Student: The target is a bacterial DUF4440 domain-containing protein: MSILAKYNAAMEAKDEAAMNEILHDDYKFTMHASGNVLGKADVIKWAMSGDIKRDKIRVLFENDEIGVEHAFVTFNDGNTEAVMAVFKYQDGKMISLETGATKIPK

The starting antibody Fv, with each chain numbered sequentially, is: VH: EVQLVQSGAEVKKPGESLKISCKGSGYTFTKYVIGWVRQMPGKGLEWMGDINTDDSLTYYSEKFKVQVTISADKSISTAYLQWSSLKASDTAMYYCARKGTVSSNYYDYWGQGTLVTVSS VL: DIVMTQTPLSLSVTPGQPASISCRSSQSLRLAYLFTFLHWYLQKPGQSPQLLIYEVSKRFEGVPDRFSGSGSGTDFTLKISRVEAEDVGVYYCMQATQLPHTFGQGTKVEIK

Structure prediction before any mutation:
């Protein structure tokens, strides 16, 4: 399975052990709305929380260095975003995530 | 030991340019965000902006984004705050600070400050 | 912008007595119901700010246990169980939940 395929399965199953294997220890998620950078532990905590529901996932591109996917993401507060996600890989693991998001009106 | 060492105090005239520096040591510079904070004489702290030191992605307070440029040179572990044309109202103490671990959102270590005085 | 309002702005304390500082935000600082990026800093006279408490209630390394933080949503409190001479300075709360990051006005703590 590709890295993105493993990631998508782990996120759906809320599989913490799989997430720990997929994410590089130096993983960072740049949150453009706050300017904060979340690391591996915080991202896994968020993924396990049940706050994130992803739908209509499309893998747009993937090679040994980079993975790109689009999904609709709904949060527990009812907000939905169309999210373009770019993952970078290092040592067969995800080392970074950057997103562009479009808010979907309720 | 984590240290942020800032360049020395500056006395300038309105209209002059200035670039002040913040050199990080005792840690891997590119793993941490550097922020800049202004403190006007006798006033509180104001967030100016942050820079991700590995790719130079920069976030500005709207108040400051046309006034200053934030940059970094990762080859020498140094962040910069720069004005193209200083105003008297830029007279202040300027601090750089490191955000904690990559997973954090708080400033854990601060530079000693650079006093910038702008007067005719 | 999230406005951070501190009360009191000034506090004069007898050594050994408790002190309490309030910080109120104009909107919730809660992100994804899991994270609250509210932090407390102390600026001692003539010094740079230093971190005391991060994420509401977590003490930074080396910070004495007489400092504690609490609160949620929009209302937060820093407590000093027994004020010592070394605790004098200006205390700031700060939010990093959204851009721009904002500080409270500061609370000056003095020994009387």
């Amino acid at each position: 399975m590709s890295i993105l395929a493993k990631y998508n399965a782990a996120m759906e199953a809320k599989d913490e052990a799989a997430m720990n294997e997929i994410l590089h220890d130096d993983y960072k998620f740049t949150m453009h709305a706050s300017g904060n950078v979340l690391g591996k532990a915080d991202v896994i905590k968020w993924a396990m929380s049940g706050d994130i529901k992803r739908d209509k996932i499309r893998v747009l591109f993937e090679n040994d260095e980079i993975g790109v996917e689009h999904a609709f993401v709904t949060f527990n507060d009812g907000n939905t975003e169309a999210v373009m996600a770019v993952f970078k890989y290092q040592d067969g693991k995800m080392i970074s995530l950057e997103t562009g998001a479009t808010k979907i009106p309720k | 030991e984590v240290q942020l060492v800032q360049s020395g105090a500056e006395v300038k005239k309105p209209g002059e340019s200035l670039k002040i520096s913040c050199k990080g040591s005792g840690y891997t510079f590119t793993k941490y965000v550097i922020g800049w904070v202004r403190q006007m004489p006798g006033k509180g702290l104001e967030w100016m902006g942050d820079i991700n030191t590995d790719d130079s992605l920069t976030y500005y307070s709207e108040k400051f984004k046309v006034q200053v440029t934030i940059s970094a040179d990762k080859s020498i572990s140094t962040a910069y705050l720069q004005w193209s044309s200083l105003k008297a109202s830029d007279t202040a103490m300027y601090y750089c600070a490191r955000k904690g671990t990559v997973s954090s959102n708080y400033y854990d270590y601060w530079g000693q400050g650079t006093l910038v005085t702008v007067s005719s | 912008d999230i406005v951070m309002t501190q009360t009191p702005l000034s506090l004069s304390v007898t050594p050994g007595q408790p002190a309490s500082i309030s910080c109120r935000s104009s909107q919730s600082l809660r992100l994804a119901y899991l994270f609250t990026f509210l932090h407390w800093y102390l600026q001692k006279p003539g010094q740079s700010p230093q971190l005391l408490i991060y994420e509401v209630s977590k003490r930074f390394e080396g910070v004495p246990d007489r400092f504690s933080g609490s609160g949620s949503g929009t209302d937060f409190t820093l407590k000093i169980s027994r004020v010592e001479a070394e605790d004098v300075g200006v205390y700031y709360c700060m939010q990093a939940t959204q851009l721009p990051h904002t500080f409270g006005q500061g609370t000056k703590v003095e020994i009387k």

Tutor: None of these binders has been made or assayed, so every structure and binding effect is a prediction.

Student: If we make VL p.Leu34Gln, do we lose affinity?

Tutor: Yes, predicted affinity falls. This CDR-L1 leucine rests against target Lys45, Trp46 and Ser49. The mutant cannot be placed reliably, leaving the cause uncertain. The start remains the reference, our best design so far.

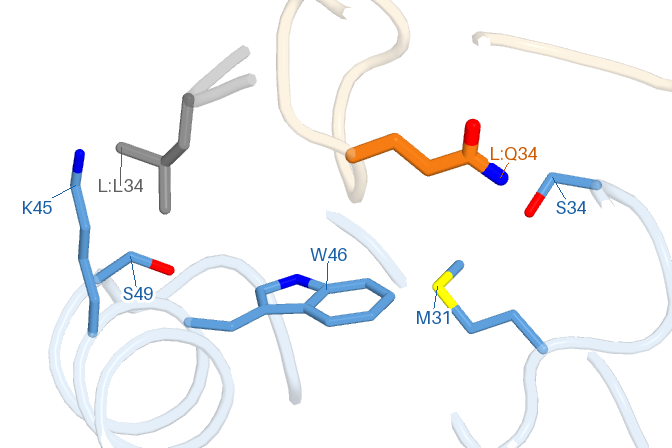
VL p.Leu34Gln overlaid on the earlier pose, with the old side chain gray, the new orange, and target residues including Lys45 and Trp46 blue. Here and below, any dashes link polar atoms that lie close in one sampled model; the text goes by what most predictions agree on, which may be fewer bonds.

Student: How's binding affected by VL p.Leu99Asp?

Tutor: Negatively, in the model. This CDR-L3 leucine covers target Ala33, Ser34 and Gly35. A charge may suit that uncharged patch poorly, though the mutant's pose is uncertain.

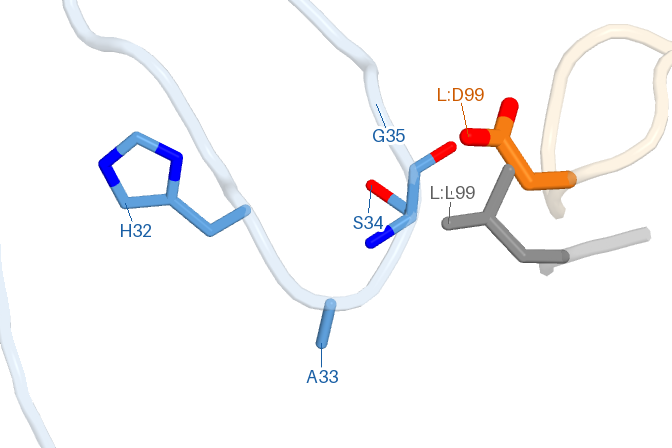
VL p.Leu99Asp with target Ala33, Ser34 and Gly35.

Student: Is VH p.Val102Asn/p.Ser103Asn a gain-of-affinity pair?

Tutor: No, predicted affinity is essentially unchanged, so the reference stays. Before and after, these CDR-H3 positions only graze the target around Gly39 and Asp42.

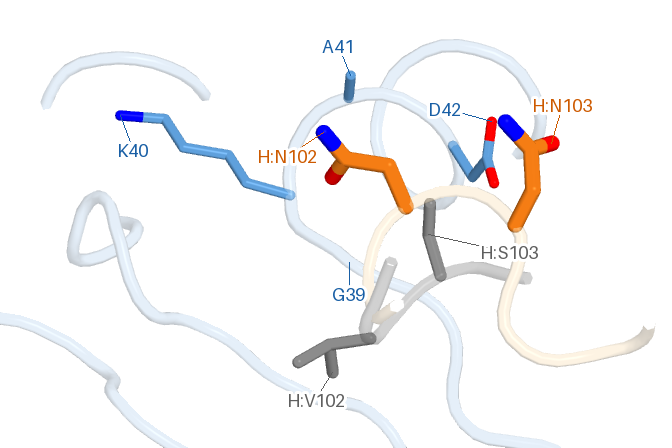
VH p.Val102Asn/p.Ser103Asn near target Gly39 and Asp42, with the old binder overlaid on the new pose.

Student: After VH p.Ser103Pro, does the binder bind more or less avidly?

Tutor: Apparently neither; modelled binding looks unchanged. Proline settles against target Asp42, which serine only brushes, but VL Leu99 loses target Gly35, perhaps offsetting that.

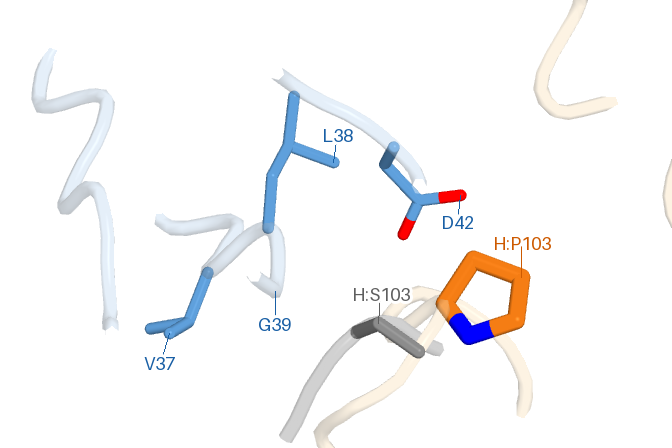
VH p.Ser103Pro with target Val37 and Asp42.

Student: Characterise the effect of VL p.Phe35Lys/p.Ala96Asn on binding.

Tutor: Favourable: predicted binding improves, and this mutant becomes the reference. In CDR-L1, phenylalanine lies against target Asp42 and Trp46; lysine instead touches Leu38 and forms a salt bridge with Asp42. In CDR-L3, asparagine keeps the backbone hydrogen bond to target Asn36 and adds one through its amide. Elsewhere, VH Ser103 gains hydrogen bonds to target Val37 and Asp42, while VH Lys31 loses its salt bridge to target Asp26. Better polar pairing probably helps, but neither substitution can be credited alone.

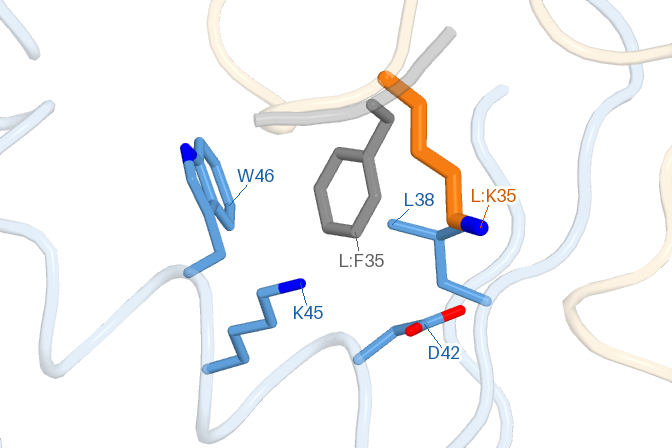
VL p.Phe35Lys with target Leu38, Asp42 and Trp46.

Student: If we make VH p.Val102Ala/VL p.Tyr33Phe, do we lose affinity?

Tutor: No, predicted affinity is kept. Phenylalanine preserves tyrosine's contacts with target Phe29, Met31, Leu38 and Trp46, suggesting the hydroxyl is dispensable. Alanine gives up valine's contact with target Lys28.

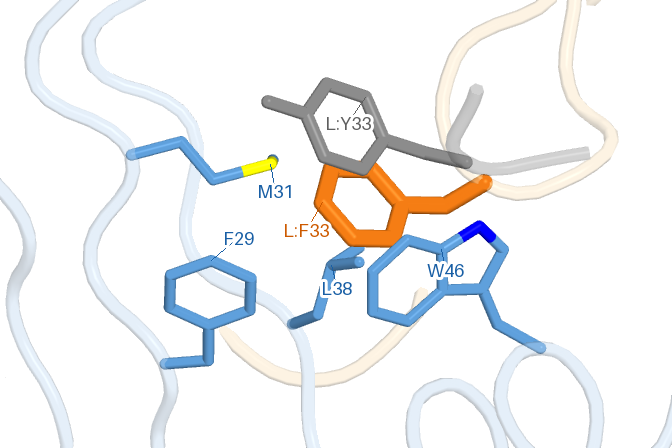
VL p.Tyr33Phe with target Phe29, Met31, Leu38 and Trp46.

Student: How's binding affected by VL p.Ala32Phe/p.Tyr33Arg?

Tutor: It isn't, really, in the prediction. Phenylalanine retains target Trp46 and Phe75 and reaches Asp51, but lacks alanine's backbone hydrogen bond. Arginine swaps tyrosine's hydrophobic contacts for a salt bridge and backbone hydrogen bond to target Asp51, plausibly an even trade.

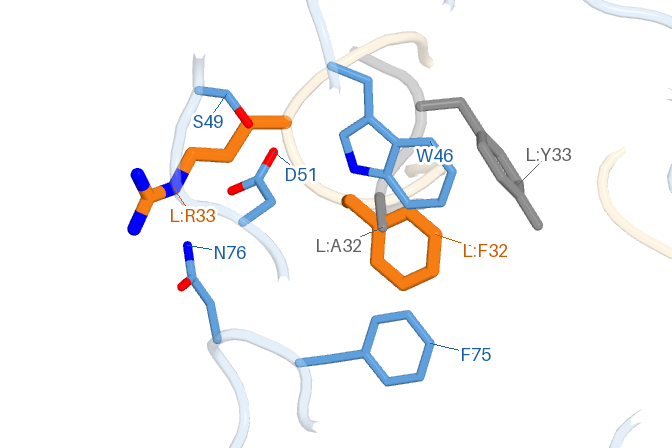
VL p.Ala32Phe/p.Tyr33Arg near target Trp46 and Asp51, with the old binder overlaid on the new pose.

Student: Does VH p.Tyr59Gln/VL p.Lys35Thr gain affinity?

Tutor: No, it reduces predicted affinity. Glutamine loses tyrosine's hydrogen bond to target His32 and its packing against His32 and Gly35. Threonine loses the salt bridge to target Asp42. Either loss could matter.

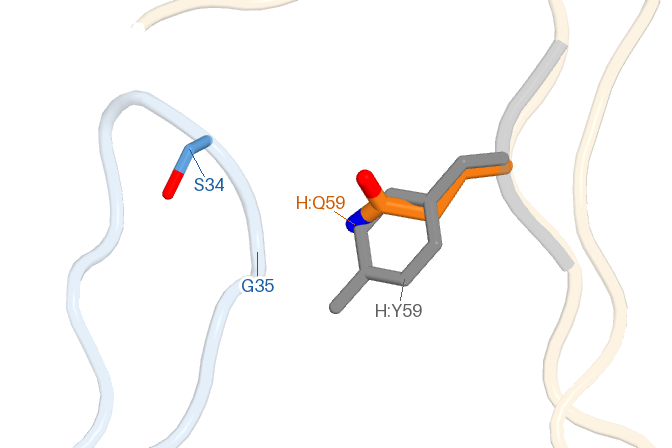
VH p.Tyr59Gln near target Ser34 and Gly35, with the old binder overlaid on the new pose.

Student: After VH p.Asn105Arg, is binding more or less avid?

Tutor: Far less avid, the model suggests. This CDR-H3 asparagine fits against target Asn36 and Val37, hydrogen-bonding to the latter's backbone. Arginine may be too long for that fit, though there is no dependable pose to show it.

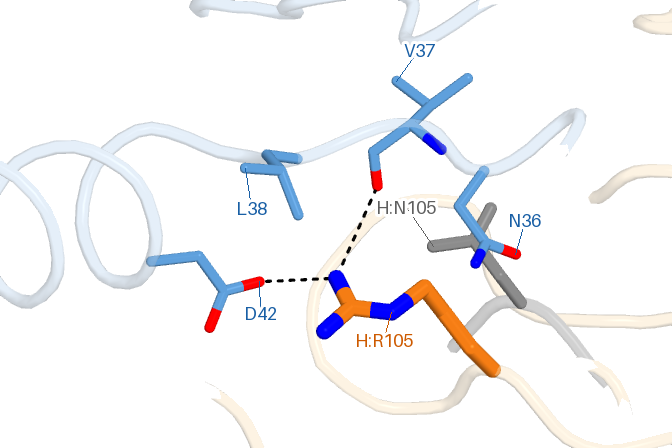
VH p.Asn105Arg with target Asn36 and Val37.

Student: Characterise the effect of VH p.Ser103Tyr.

Tutor: Unfavourable: predicted binding suffers. Serine now hydrogen-bonds to target Asp42 and the backbone of Val37 and Gly39, whereas tyrosine merely leans on Ala41 and Asp42. Those bonds are absent from the start, which may explain why asparagine and proline are tolerated there.

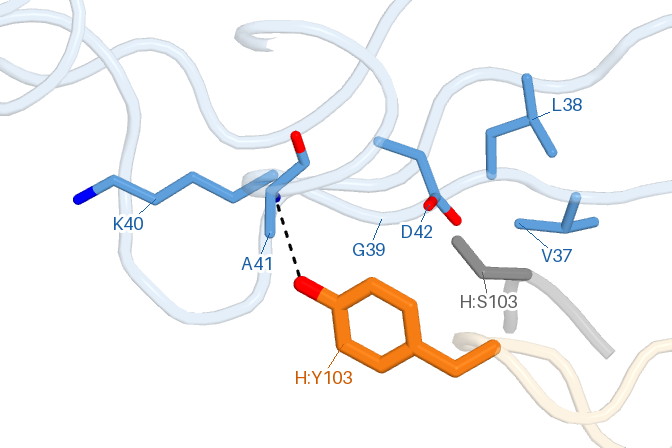
VH p.Ser103Tyr with target Val37, Gly39, Ala41 and Asp42.

Student: If we make VH p.Asp54Glu, do we lose affinity?

Tutor: No, computed affinity holds. Neither acid at this CDR-H2 position makes a lasting target contact in this background.

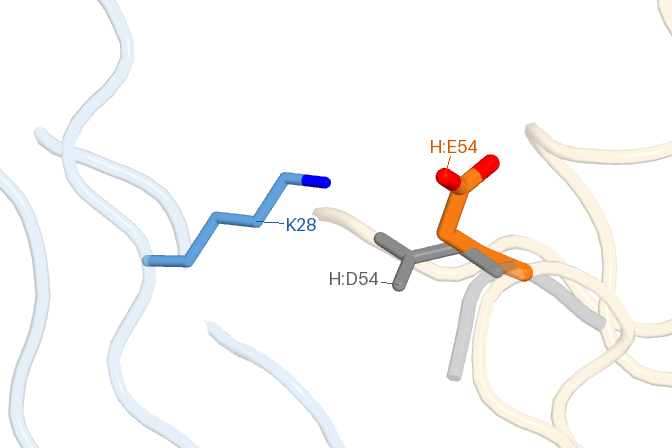
VH p.Asp54Glu with target Lys28.

Student: How's binding affected by VH p.Gly100Arg/VL p.Ala32Ile?

Tutor: Negatively, by prediction. VH position 100 has no stable target contact either way. Isoleucine touches target Met31, abandoning alanine's contacts with Trp46 and Phe75, while VL Arg30 gains a salt bridge to target Glu81. A shifted CDR-L1 or lost glycine flexibility could be responsible.

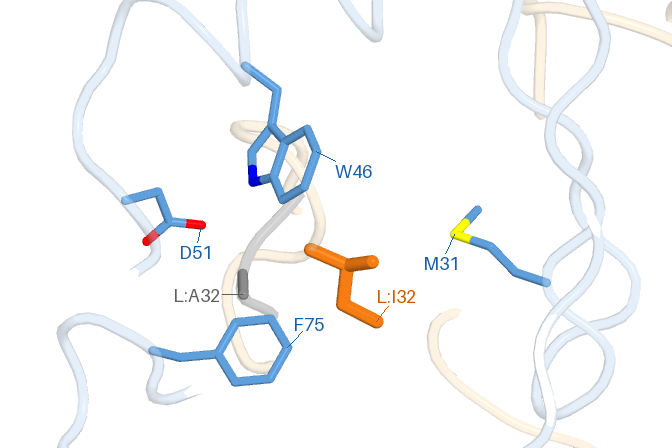
VL p.Ala32Ile with target Met31, Trp46 and Phe75.

Student: Is VH p.Asn105Thr/VL p.Gln98Leu a gain-of-affinity pair?

Tutor: No, it lowers predicted affinity. Threonine keeps target Asn36 but loses Val37, including the backbone hydrogen bond. Leucine meets target Ala33 more closely than glutamine does, apparently without compensating.

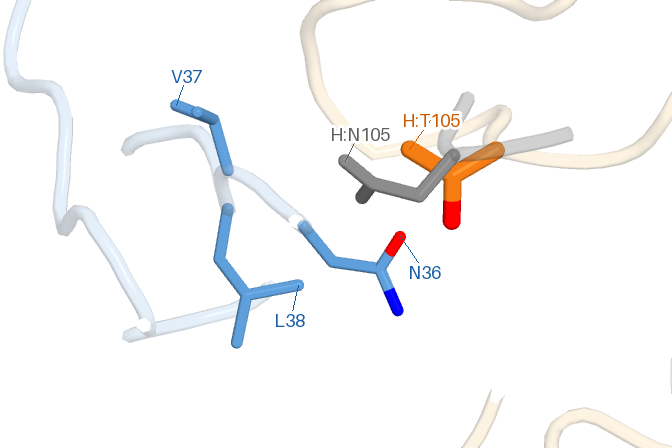
VH p.Asn105Thr with target Asn36 and Val37.

Student: After VL p.Leu34Ser, is the target bound more or less avidly?

Tutor: Apparently neither; predicted binding looks similar. Serine only skims target Lys45, Trp46 and Asp51, so leucine's packing seems dispensable in this reference. The contacts don't explain why glutamine fares worse in the starting design.

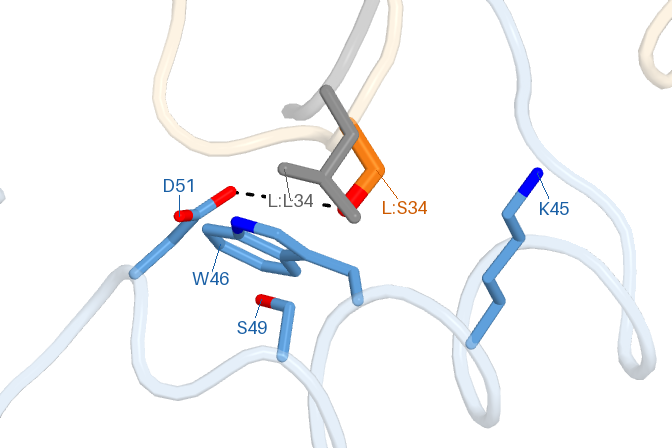
VL p.Leu34Ser with target Lys45, Trp46 and Ser49.

Student: Characterise the effect of VH p.Tyr59Arg.

Tutor: Neutral: modelled binding is about the same. Arginine at this CDR-H2 position keeps target Gly35 but loses His32. That hints that the earlier glutamine/threonine mutant suffers from losing target Gly35 or the Asp42 salt bridge.

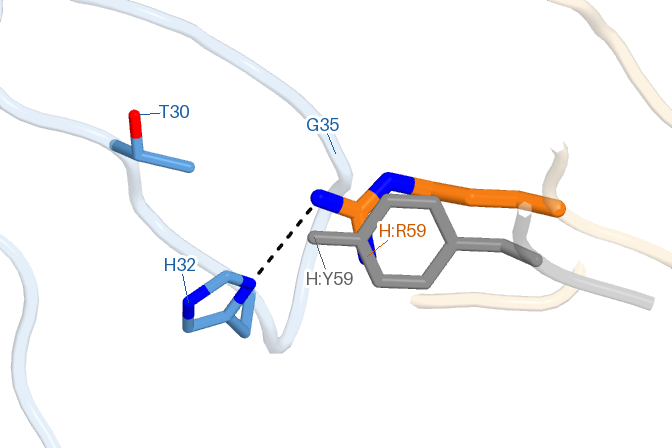
VH p.Tyr59Arg with target His32 and Gly35.

Student: If we make VH p.Val102Trp/p.Asn105His, do we lose affinity?

Tutor: Yes, predicted affinity falls sharply. Tryptophan contacts target Leu38 and Asp42 in place of Lys28, and histidine keeps target Asn36 but loses Val37. Between them, VH Ser103 loses its hydrogen bonds to the target, so the added bulk may displace the loop.

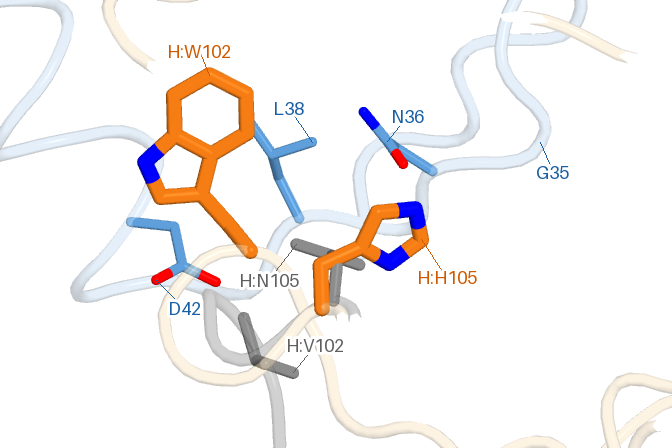
VH p.Val102Trp/p.Asn105His near target Asn36, Leu38 and Asp42, with the old binder overlaid on the new pose.

Student: How's binding affected by VL p.Asn96Leu/p.Leu99Thr?

Tutor: Negatively, in the model. Leucine at VL 96 keeps the backbone bond to target Asn36 but cannot make the side-chain one. Threonine trades packing against target Ala33 for another hydrogen bond to its backbone. Either substitution could carry the cost.

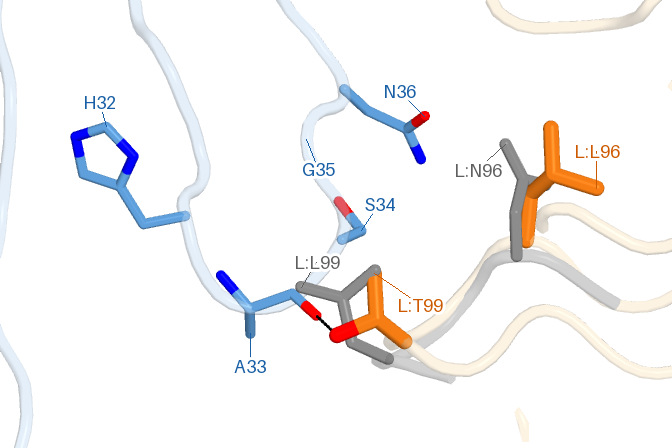
VL p.Asn96Leu/p.Leu99Thr with target Ala33, Ser34 and Asn36.

Student: Is VL p.Thr97Tyr a gain-of-affinity substitution?

Tutor: Yes, predicted affinity improves, making this the reference. Both residues scarcely reach target Ser34, so direct contact doesn't explain it. The effect may be indirect, through CDR-L1: VL Leu31 gains target Met31 and Trp46, and VL Ala32 gains target Asp51, while VL Tyr33 leaves target Met31, Leu38 and Trp46.

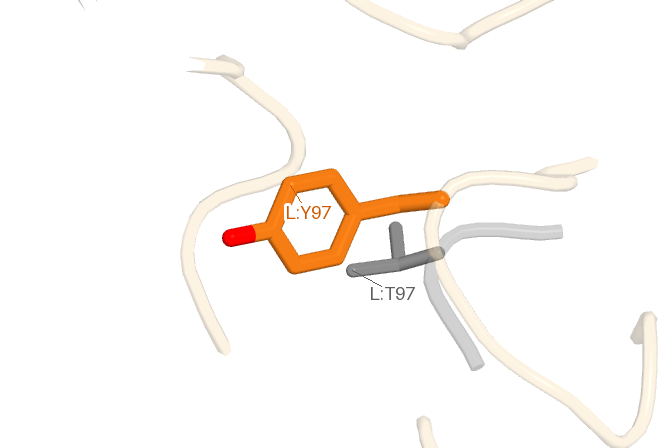
VL p.Thr97Tyr, with no target residue close enough to draw.

Student: Which design is best overall?

Tutor: The one carrying VL p.Phe35Lys/p.Ala96Asn/p.Thr97Tyr. It is predicted to bind far better than the start, with moderate confidence in its interface.

Its sequence is: VH: EVQLVQSGAEVKKPGESLKISCKGSGYTFTKYVIGWVRQMPGKGLEWMGDINTDDSLTYYSEKFKVQVTISADKSISTAYLQWSSLKASDTAMYYCARKGTVSSNYYDYWGQGTLVTVSS VL: DIVMTQTPLSLSVTPGQPASISCRSSQSLRLAYLKTFLHWYLQKPGQSPQLLIYEVSKRFEGVPDRFSGSGSGTDFTLKISRVEAEDVGVYYCMQNYQLPHTFGQGTKVEIK

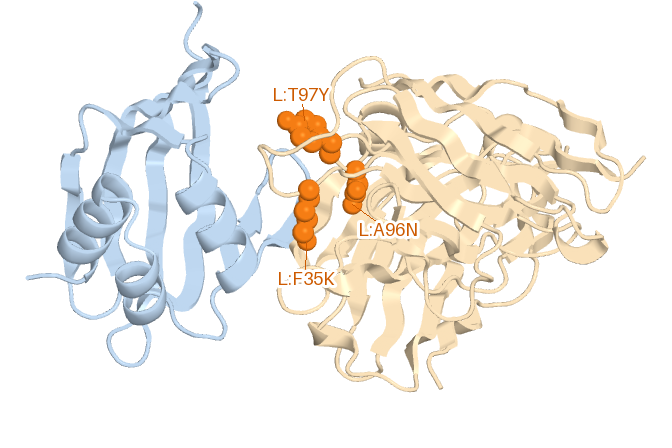
The final complex, with the target pale blue, the binder pale orange and side chains differing from the start as orange spheres.

Student: What does this target want from a binder?

Tutor: The predictions favour compact polar partners along the target's Asn36 and Val37 strand, namely VL Asn96 and VH Asn105, with VH Lys99 also bonding there. For Asp42 on the target's helix, they favour a positive charge at VL 35 and a small hydrogen-bonding residue at VH 103. Nonpolar VL Leu31 and Ala32 cover target Trp46, VL Leu99 covers the target's Ala33 and Ser34 loop, and tyrosine is preferred at VL 97.

They disfavour replacing VH Asn105, since every mutant that does so fares worse, as well as bulk at VH 103, aspartate at VL 99 and glutamine at VL 34. VH 54 and VL 33 appear more forgiving.